A nanobody against an anti-sigma factor antagonist from Amycolatopsis

We started with a 114-residue nanobody, modeled with all three CDR loops against a largely helical patch of an anti-sigma factor antagonist from an unclassified Amycolatopsis.

The target: MESTDPPDASLRLSREQLGTTWVVHATGEVDVSTAPQLRHEALPDGPVPALLVLEFTGVTFLDSAGLTVLVQLNEWCREHEAAFKVVTRSRAVLRTLQITALDRILTIVATLDDALPTGRQA

The starting nanobody: QVQLVESGGGLVQAEGSLRLSCLVSGDTSNTLFMGWYRQAPGKQREFVARITIFGFKTYADSVRGRFTISKDNSKKTLYLQMGSLQPEDTAVYYCRLDNFQAYWGQGTQVTVSS

Predicted structure:
Amino acid sequence: MESTDPPDASLRLSREQLGTTWVVHATGEVDVSTAPQLRHEALPDGPVPALLVLEFTGVTFLDSAGLTVLVQLNEWCREHEAAFKVVTRSRAVLRTLQITALDRILTIVATLDDALPTGRQA
Amino acid sequence: QVQLVESGGGLVQAEGSLRLSCLVSGDTSNTLFMGWYRQAPGKQREFVARITIFGFKTYADSVRGRFTISKDNSKKTLYLQMGSLQPEDTAVYYCRLDNFQAYWGQGTQVTVSS
């Protein structure tokens, strides 16, 4: 039997490099079963980027395991003098960040364009 | 599932102190925060204090500086240390745990006499 729903009802990740900015695109749910994958894919293997962006527009659910990964990535970026930003407009994700008070320490923006450096074209 | 049992309430004179305890049992995985709420006769239940899984504490303005929330994970107990108590603090105090659903204890009565 062939599945026609490969978009993974769990979590799909991809990375994109835009100059010195690393963007990790996520779609689906970040929970105890998928949070290790997010951590693995988001931590750079090579040079430290100037900015790490988690593009979470497609993230529909974020539990405590996912929140912990966000804290870990934020701390890693601070330790390595990289900026860290999360892109989301999801009311569910924003409420979870607010309820746990992570919105007080994370940089959250509405769109990928808002996260990116403003001087890129000149 | 999750059960919460409050204790430590009682009658105390104004300016006195009490420490409330909330014993937590059951599956506490995925907890977002725990907190204390209170309800005085004829009033709506109101927020008192909250501590998130990351240790951030938030207090209602009416209790800030007088109350301290804390937890002891080894004892599975949430605490509310209440100082400088006033008659308007009289209420039933409820423990809450939130894991995308709210769980409530039975409440413990605190009565502050003038």

Numbering runs sequentially along each chain, with no antibody scheme. The structures were computed, so every effect on binding here is a prediction rather than a measurement.

In CDR1, N30 lay against target D63 and hydrogen-bonded to S64, while L32 and F33 touched target T100 and I99, respectively. In CDR2, F54 sat among target L67, T68, V71, T100 and L102, and F56 covered target A101 and I105. Binder T52 hydrogen-bonded to the backbone of target T100, and binder T58 to target R104. From CDR3, F100 rested on target F61 and D63. All mutations were in the binder.

Step 1. F56Y+K57Q was likely a setback. F56 had covered target A101 and I105, and K57 had only grazed target R104. The variant could not be placed with confidence, which left no new contacts to inspect and no way to separate the mutations. We kept the starting design.

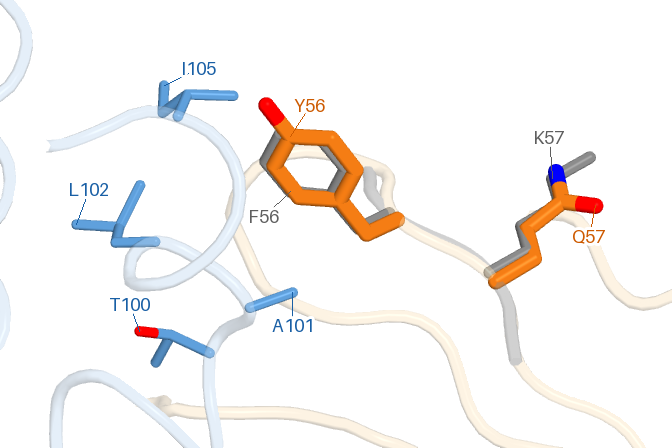
F56Y+K57Q near target T100, A101, L102 and I105, with old side chains in gray, new ones in orange and target residues in blue. In every panel, a dashed line is a polar contact in that particular model; the text goes by what most predictions agree on, which may be fewer bonds.

Step 2. The I53M variant was predicted to associate with the target more readily than the starting design. I53 had just brushed target S64, whereas methionine settled against both S64 and T100. Its longer, unbranched side chain probably reached surface that isoleucine could not. This became the best design so far.

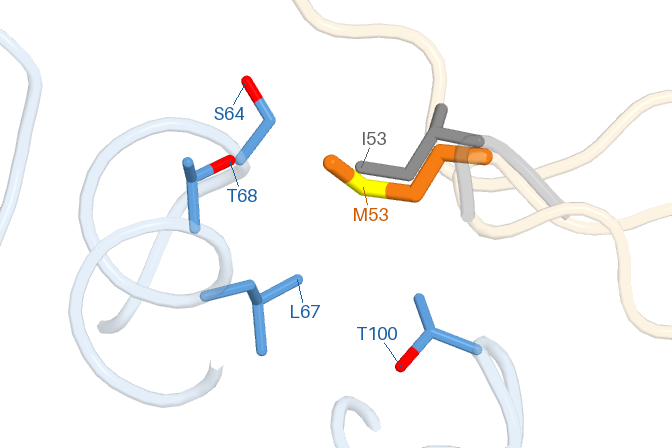
I53M beside target S64, L67, T68 and T100.

Step 3. Basically, S29N+F100L pushed predicted binding downward. Binder F100 had touched target F61, D63 and, in this design, T96, but leucine kept only F61. N29 made no steady contact where serine had skimmed target S64, and neighboring N30 lost target D63 and its hydrogen bond to the S64 backbone. Either mutation could have contributed, and neither was kept.

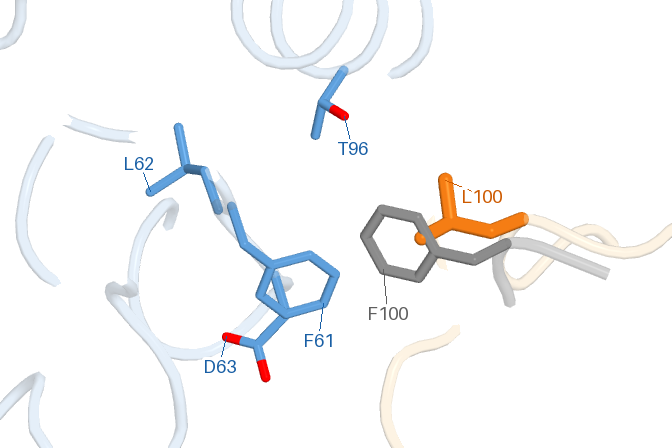
F100L beside target F61, L62, D63 and T96.

Step 4. The F56I+F100L substitutions reduced predicted affinity and were dropped. Isoleucine touched target A101, as F56 had, and binder L32 gained contact with target S64. But leucine again reached only target F61, and N30 suffered the same losses as before. That repetition pointed toward F100L, though it was not tested alone.

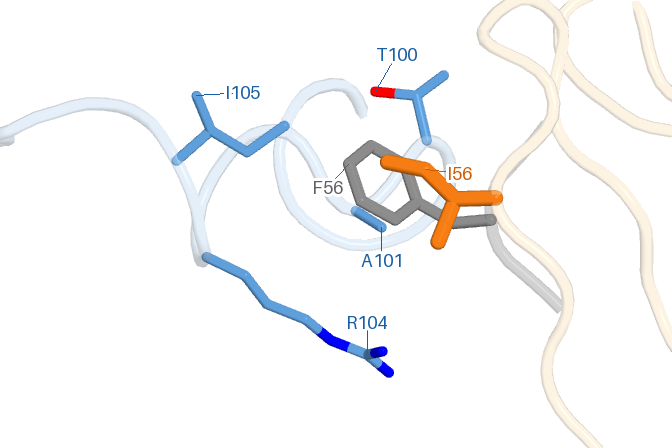
F56I beside target T100, A101, R104 and I105.

Step 5. As for F56H, it was predicted to bind far more loosely than the best design so far. Phenylalanine had rested on target A101, and with histidine no reliable pose emerged. A smaller, more polar ring was presumably a poor cover for this nonpolar spot, so F56 stayed.

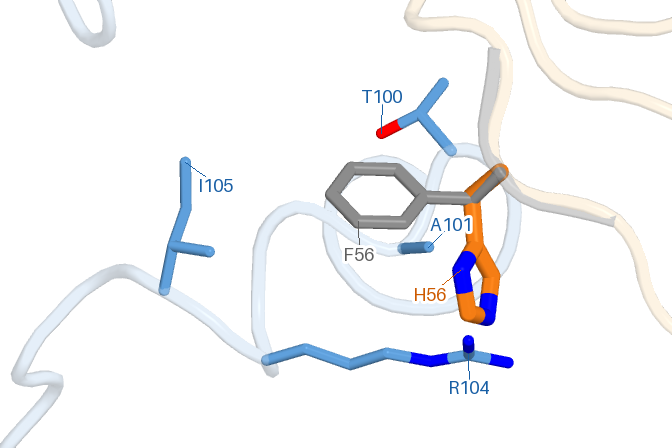
F56H, laid onto the earlier design's pose, near target T100, A101, R104 and I105.

Step 6. F54Q was likely a major setback. F54 had nestled among target L67, T68, V71, T100 and L102, and the glutamine variant found no convincing position. An amide offers little to such a cluster of methyl groups and pays to shed its water, which could explain the loss. We kept F54.

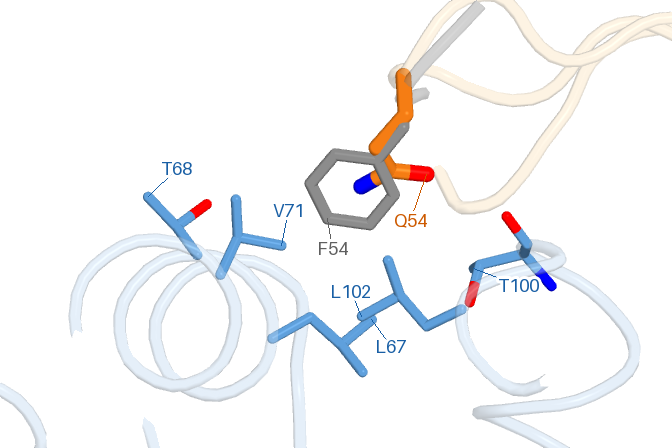
F54Q, laid onto the earlier design's pose, among target L67, T68, V71, T100 and L102.

Step 7. With F33A+R50Q, the binder was expected to associate more readily than the best design so far. F33 had leaned on target I99, which alanine hardly reached, and binder position 50 only grazed I99 before and after. Binder N30 also lost target D63, and binder F100 lost target T96. The contacts did not explain the gain, but both mutations were carried forward.

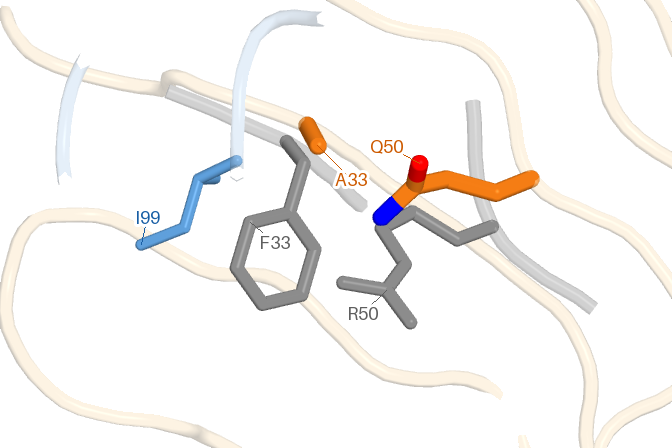
F33A+R50Q near target I99.

Step 8. F100Y left predicted binding essentially where it was. Tyrosine preserved the ring's contacts with target F61 and D63 and added a hydrogen bond to the backbone of target L62. That bond may only have repaid the cost of taking the hydroxyl out of water. Binder F100 stayed.

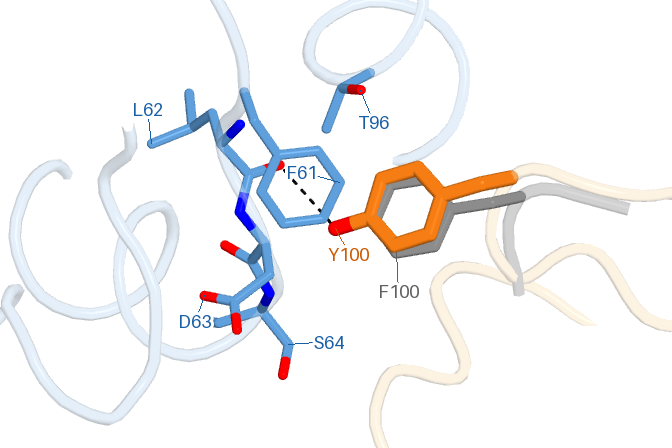
F100Y beside target F61, L62, D63, S64 and T96.

Step 9. The L32E+T52Y substitutions sharply reduced predicted affinity. By now, binder L32 lay against target S64, I99 and T100, while T52 touched target T100 and hydrogen-bonded to its backbone. The variant had no dependable pose. A charge against nonpolar surface or a bulky ring in a threonine's space could each have been responsible, and we kept neither.

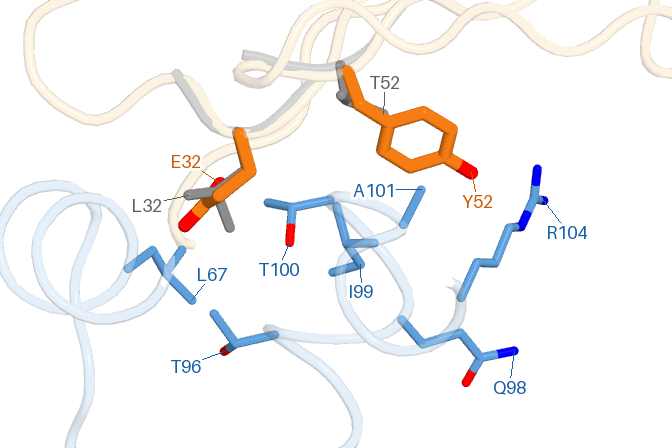
L32E+T52Y, laid onto the earlier design's pose, near target L67, T96, I99, T100, A101 and R104.

Step 10. Turning to L32T+F56L, this variant was predicted to bind much more loosely. L32 had covered target S64, I99 and T100, and F56 had covered target A101 and I105. With both side chains smaller, no pose could be trusted. Lost hydrophobic coverage was a plausible cause, though each mutation's share was unknown. Both were discarded.

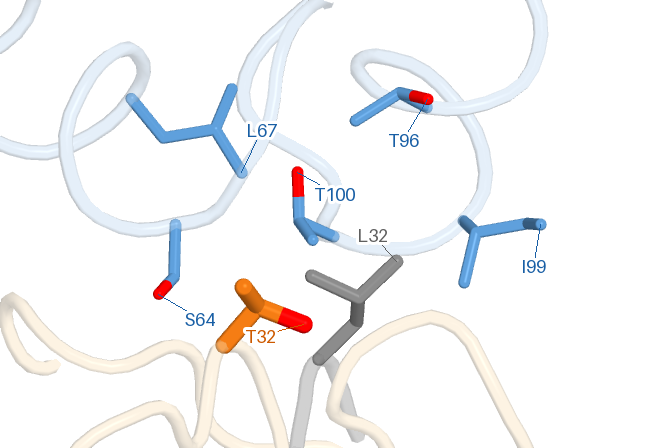
L32T beside target S64, L67, T96, I99 and T100.

Step 11. F54I+F56Y was likely a large step backward. Isoleucine retained target L102 but gave up L67, T68, V71 and T100. Y56 kept target A101 and traded I105 for R104, to which it hydrogen-bonded, while binder T58 lost its own bond to that arginine. Binder L32 gained target T96 and M53 gained target L67, apparently too little to replace the ring at 54. We kept neither mutation.

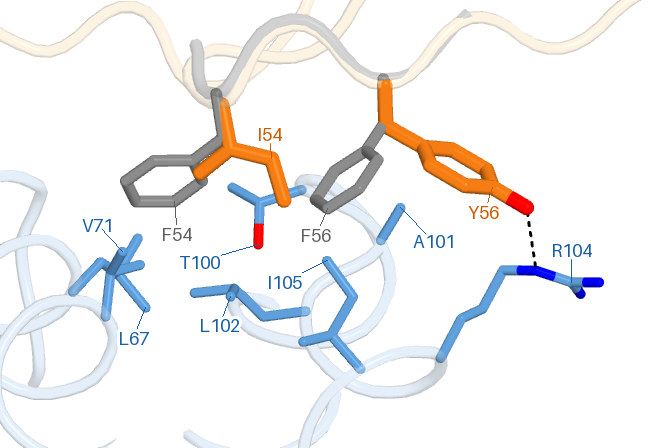
F54I+F56Y among target L67, V71, T100, A101, L102, R104 and I105.

Step 12. The F54S+F100M variant was predicted to associate far less readily than the best design so far, and was set aside. It removed one ring from the patch around target L67, V71 and L102, and another from target F61 and D63. No credible pose remained. Serine was probably too small and polar for its site, although methionine may also have contributed.

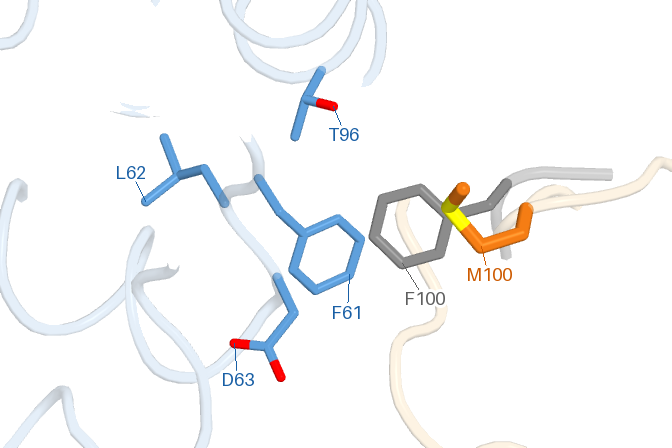
F100M, laid onto the earlier design's pose, near target F61, L62, D63 and T96.

Step 13. T52N+F100L drove predicted binding steeply downward. Asparagine preserved threonine's contact and backbone hydrogen bond with target T100, while leucine once more kept target F61 and lost D63. Binder Q50 gained a hydrogen bond to the backbone of target I99, and binder D98 met that same residue. However, binder L32 and M53 both lost target T100, and N30 lost its bond to the backbone of target S64. The pair seemed to unsettle the wider interface, and was dropped.

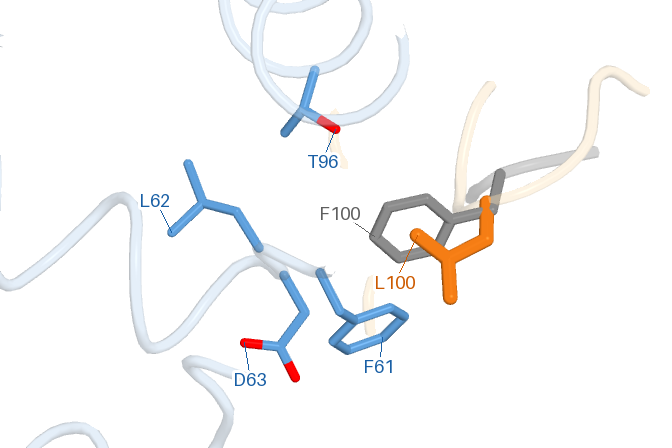
F100L beside target F61, L62, D63 and T96.

Step 14. The M53L substitution lowered predicted affinity. Methionine had spanned target S64 and T100, but leucine touched only S64. Like the original isoleucine, it was branched and fell short of T100, suggesting that reach mattered here beyond hydrophobicity alone. M53 stayed.

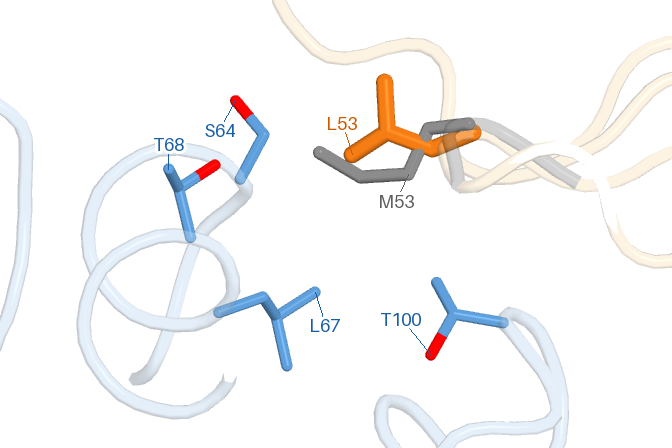
M53L beside target S64, L67, T68 and T100.

Step 15. As for Q50R+T58D, it was predicted to bind more tightly than the best design so far. Aspartate turned threonine's hydrogen bond with target R104 into a salt bridge, and binder N30 regained target D63. Where Q50 had skimmed target I99, the restored arginine put a like charge near R104. The salt bridge plausibly outweighed that repulsion, though neither mutation was tested alone. Both were carried forward.

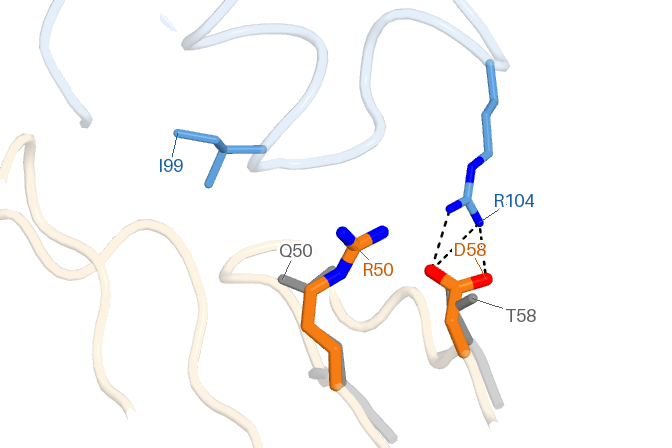
Q50R+T58D near target I99 and R104.

Step 16. R50Y+F54Y was likely a severe setback. It removed the like charge near target R104, but also added a hydroxyl to the ring lying among target L67, T68, V71, T100 and L102. The variant could not be positioned reliably. That patch may have had no room for a polar tip, or Y50 may have interfered. Neither was kept.

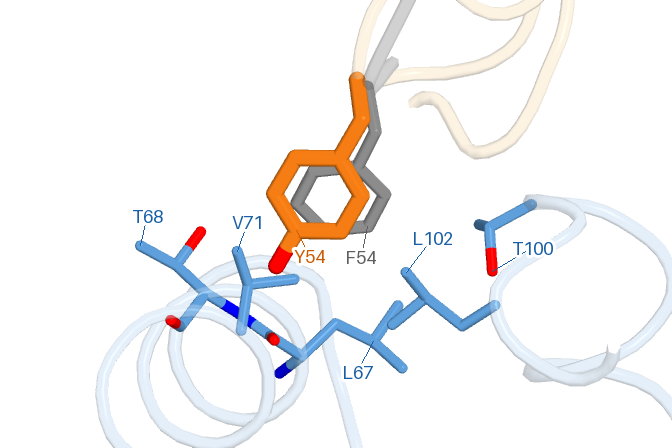
F54Y, laid onto the earlier design's pose, among target L67, T68, V71, T100 and L102.

The best design overall came from step 15 and carried F33A+I53M+T58D, with position 50 back at its original arginine. It was predicted to bind far better than the start, with a confidently modeled interface.

The final nanobody: QVQLVESGGGLVQAEGSLRLSCLVSGDTSNTLAMGWYRQAPGKQREFVARITMFGFKDYADSVRGRFTISKDNSKKTLYLQMGSLQPEDTAVYYCRLDNFQAYWGQGTQVTVSS

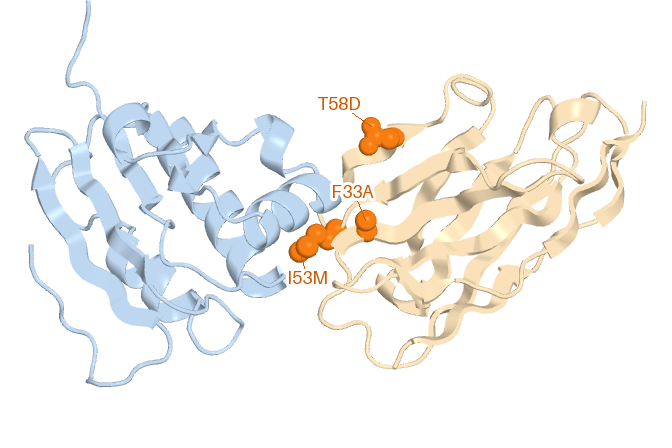
The whole final complex, with the target in pale blue, the binder in pale orange and the side chains that differ from the start as orange spheres.

So what did this target want? The predictions favored hydrophobic coverage of its helices: binder F54 among target L67, T68, V71, T100 and L102, and binder F56 over target A101 and I105. Beside them, they favored a long, flexible methionine at binder position 53, reaching target S64 and T100, and leucine at 32 against target I99 and T100. Binder position 100 suited an aromatic ring on target F61 and D63, with phenylalanine and tyrosine about equal, while the ring at binder position 33 appeared dispensable.

Among polar contacts, the favored design had binder N30 bonded to target S64, a compact T52 bonded to the backbone of target T100, and an acidic residue at 58 paired with target R104.

The predictions argued against smaller or more polar replacements at binder positions 54 and 56, branched side chains at 53, polar ones at 32 and loss of the ring at 100, although much of that evidence came from paired mutations. They gave no reason to trade hydrophobic fit for an extra hydrogen bond.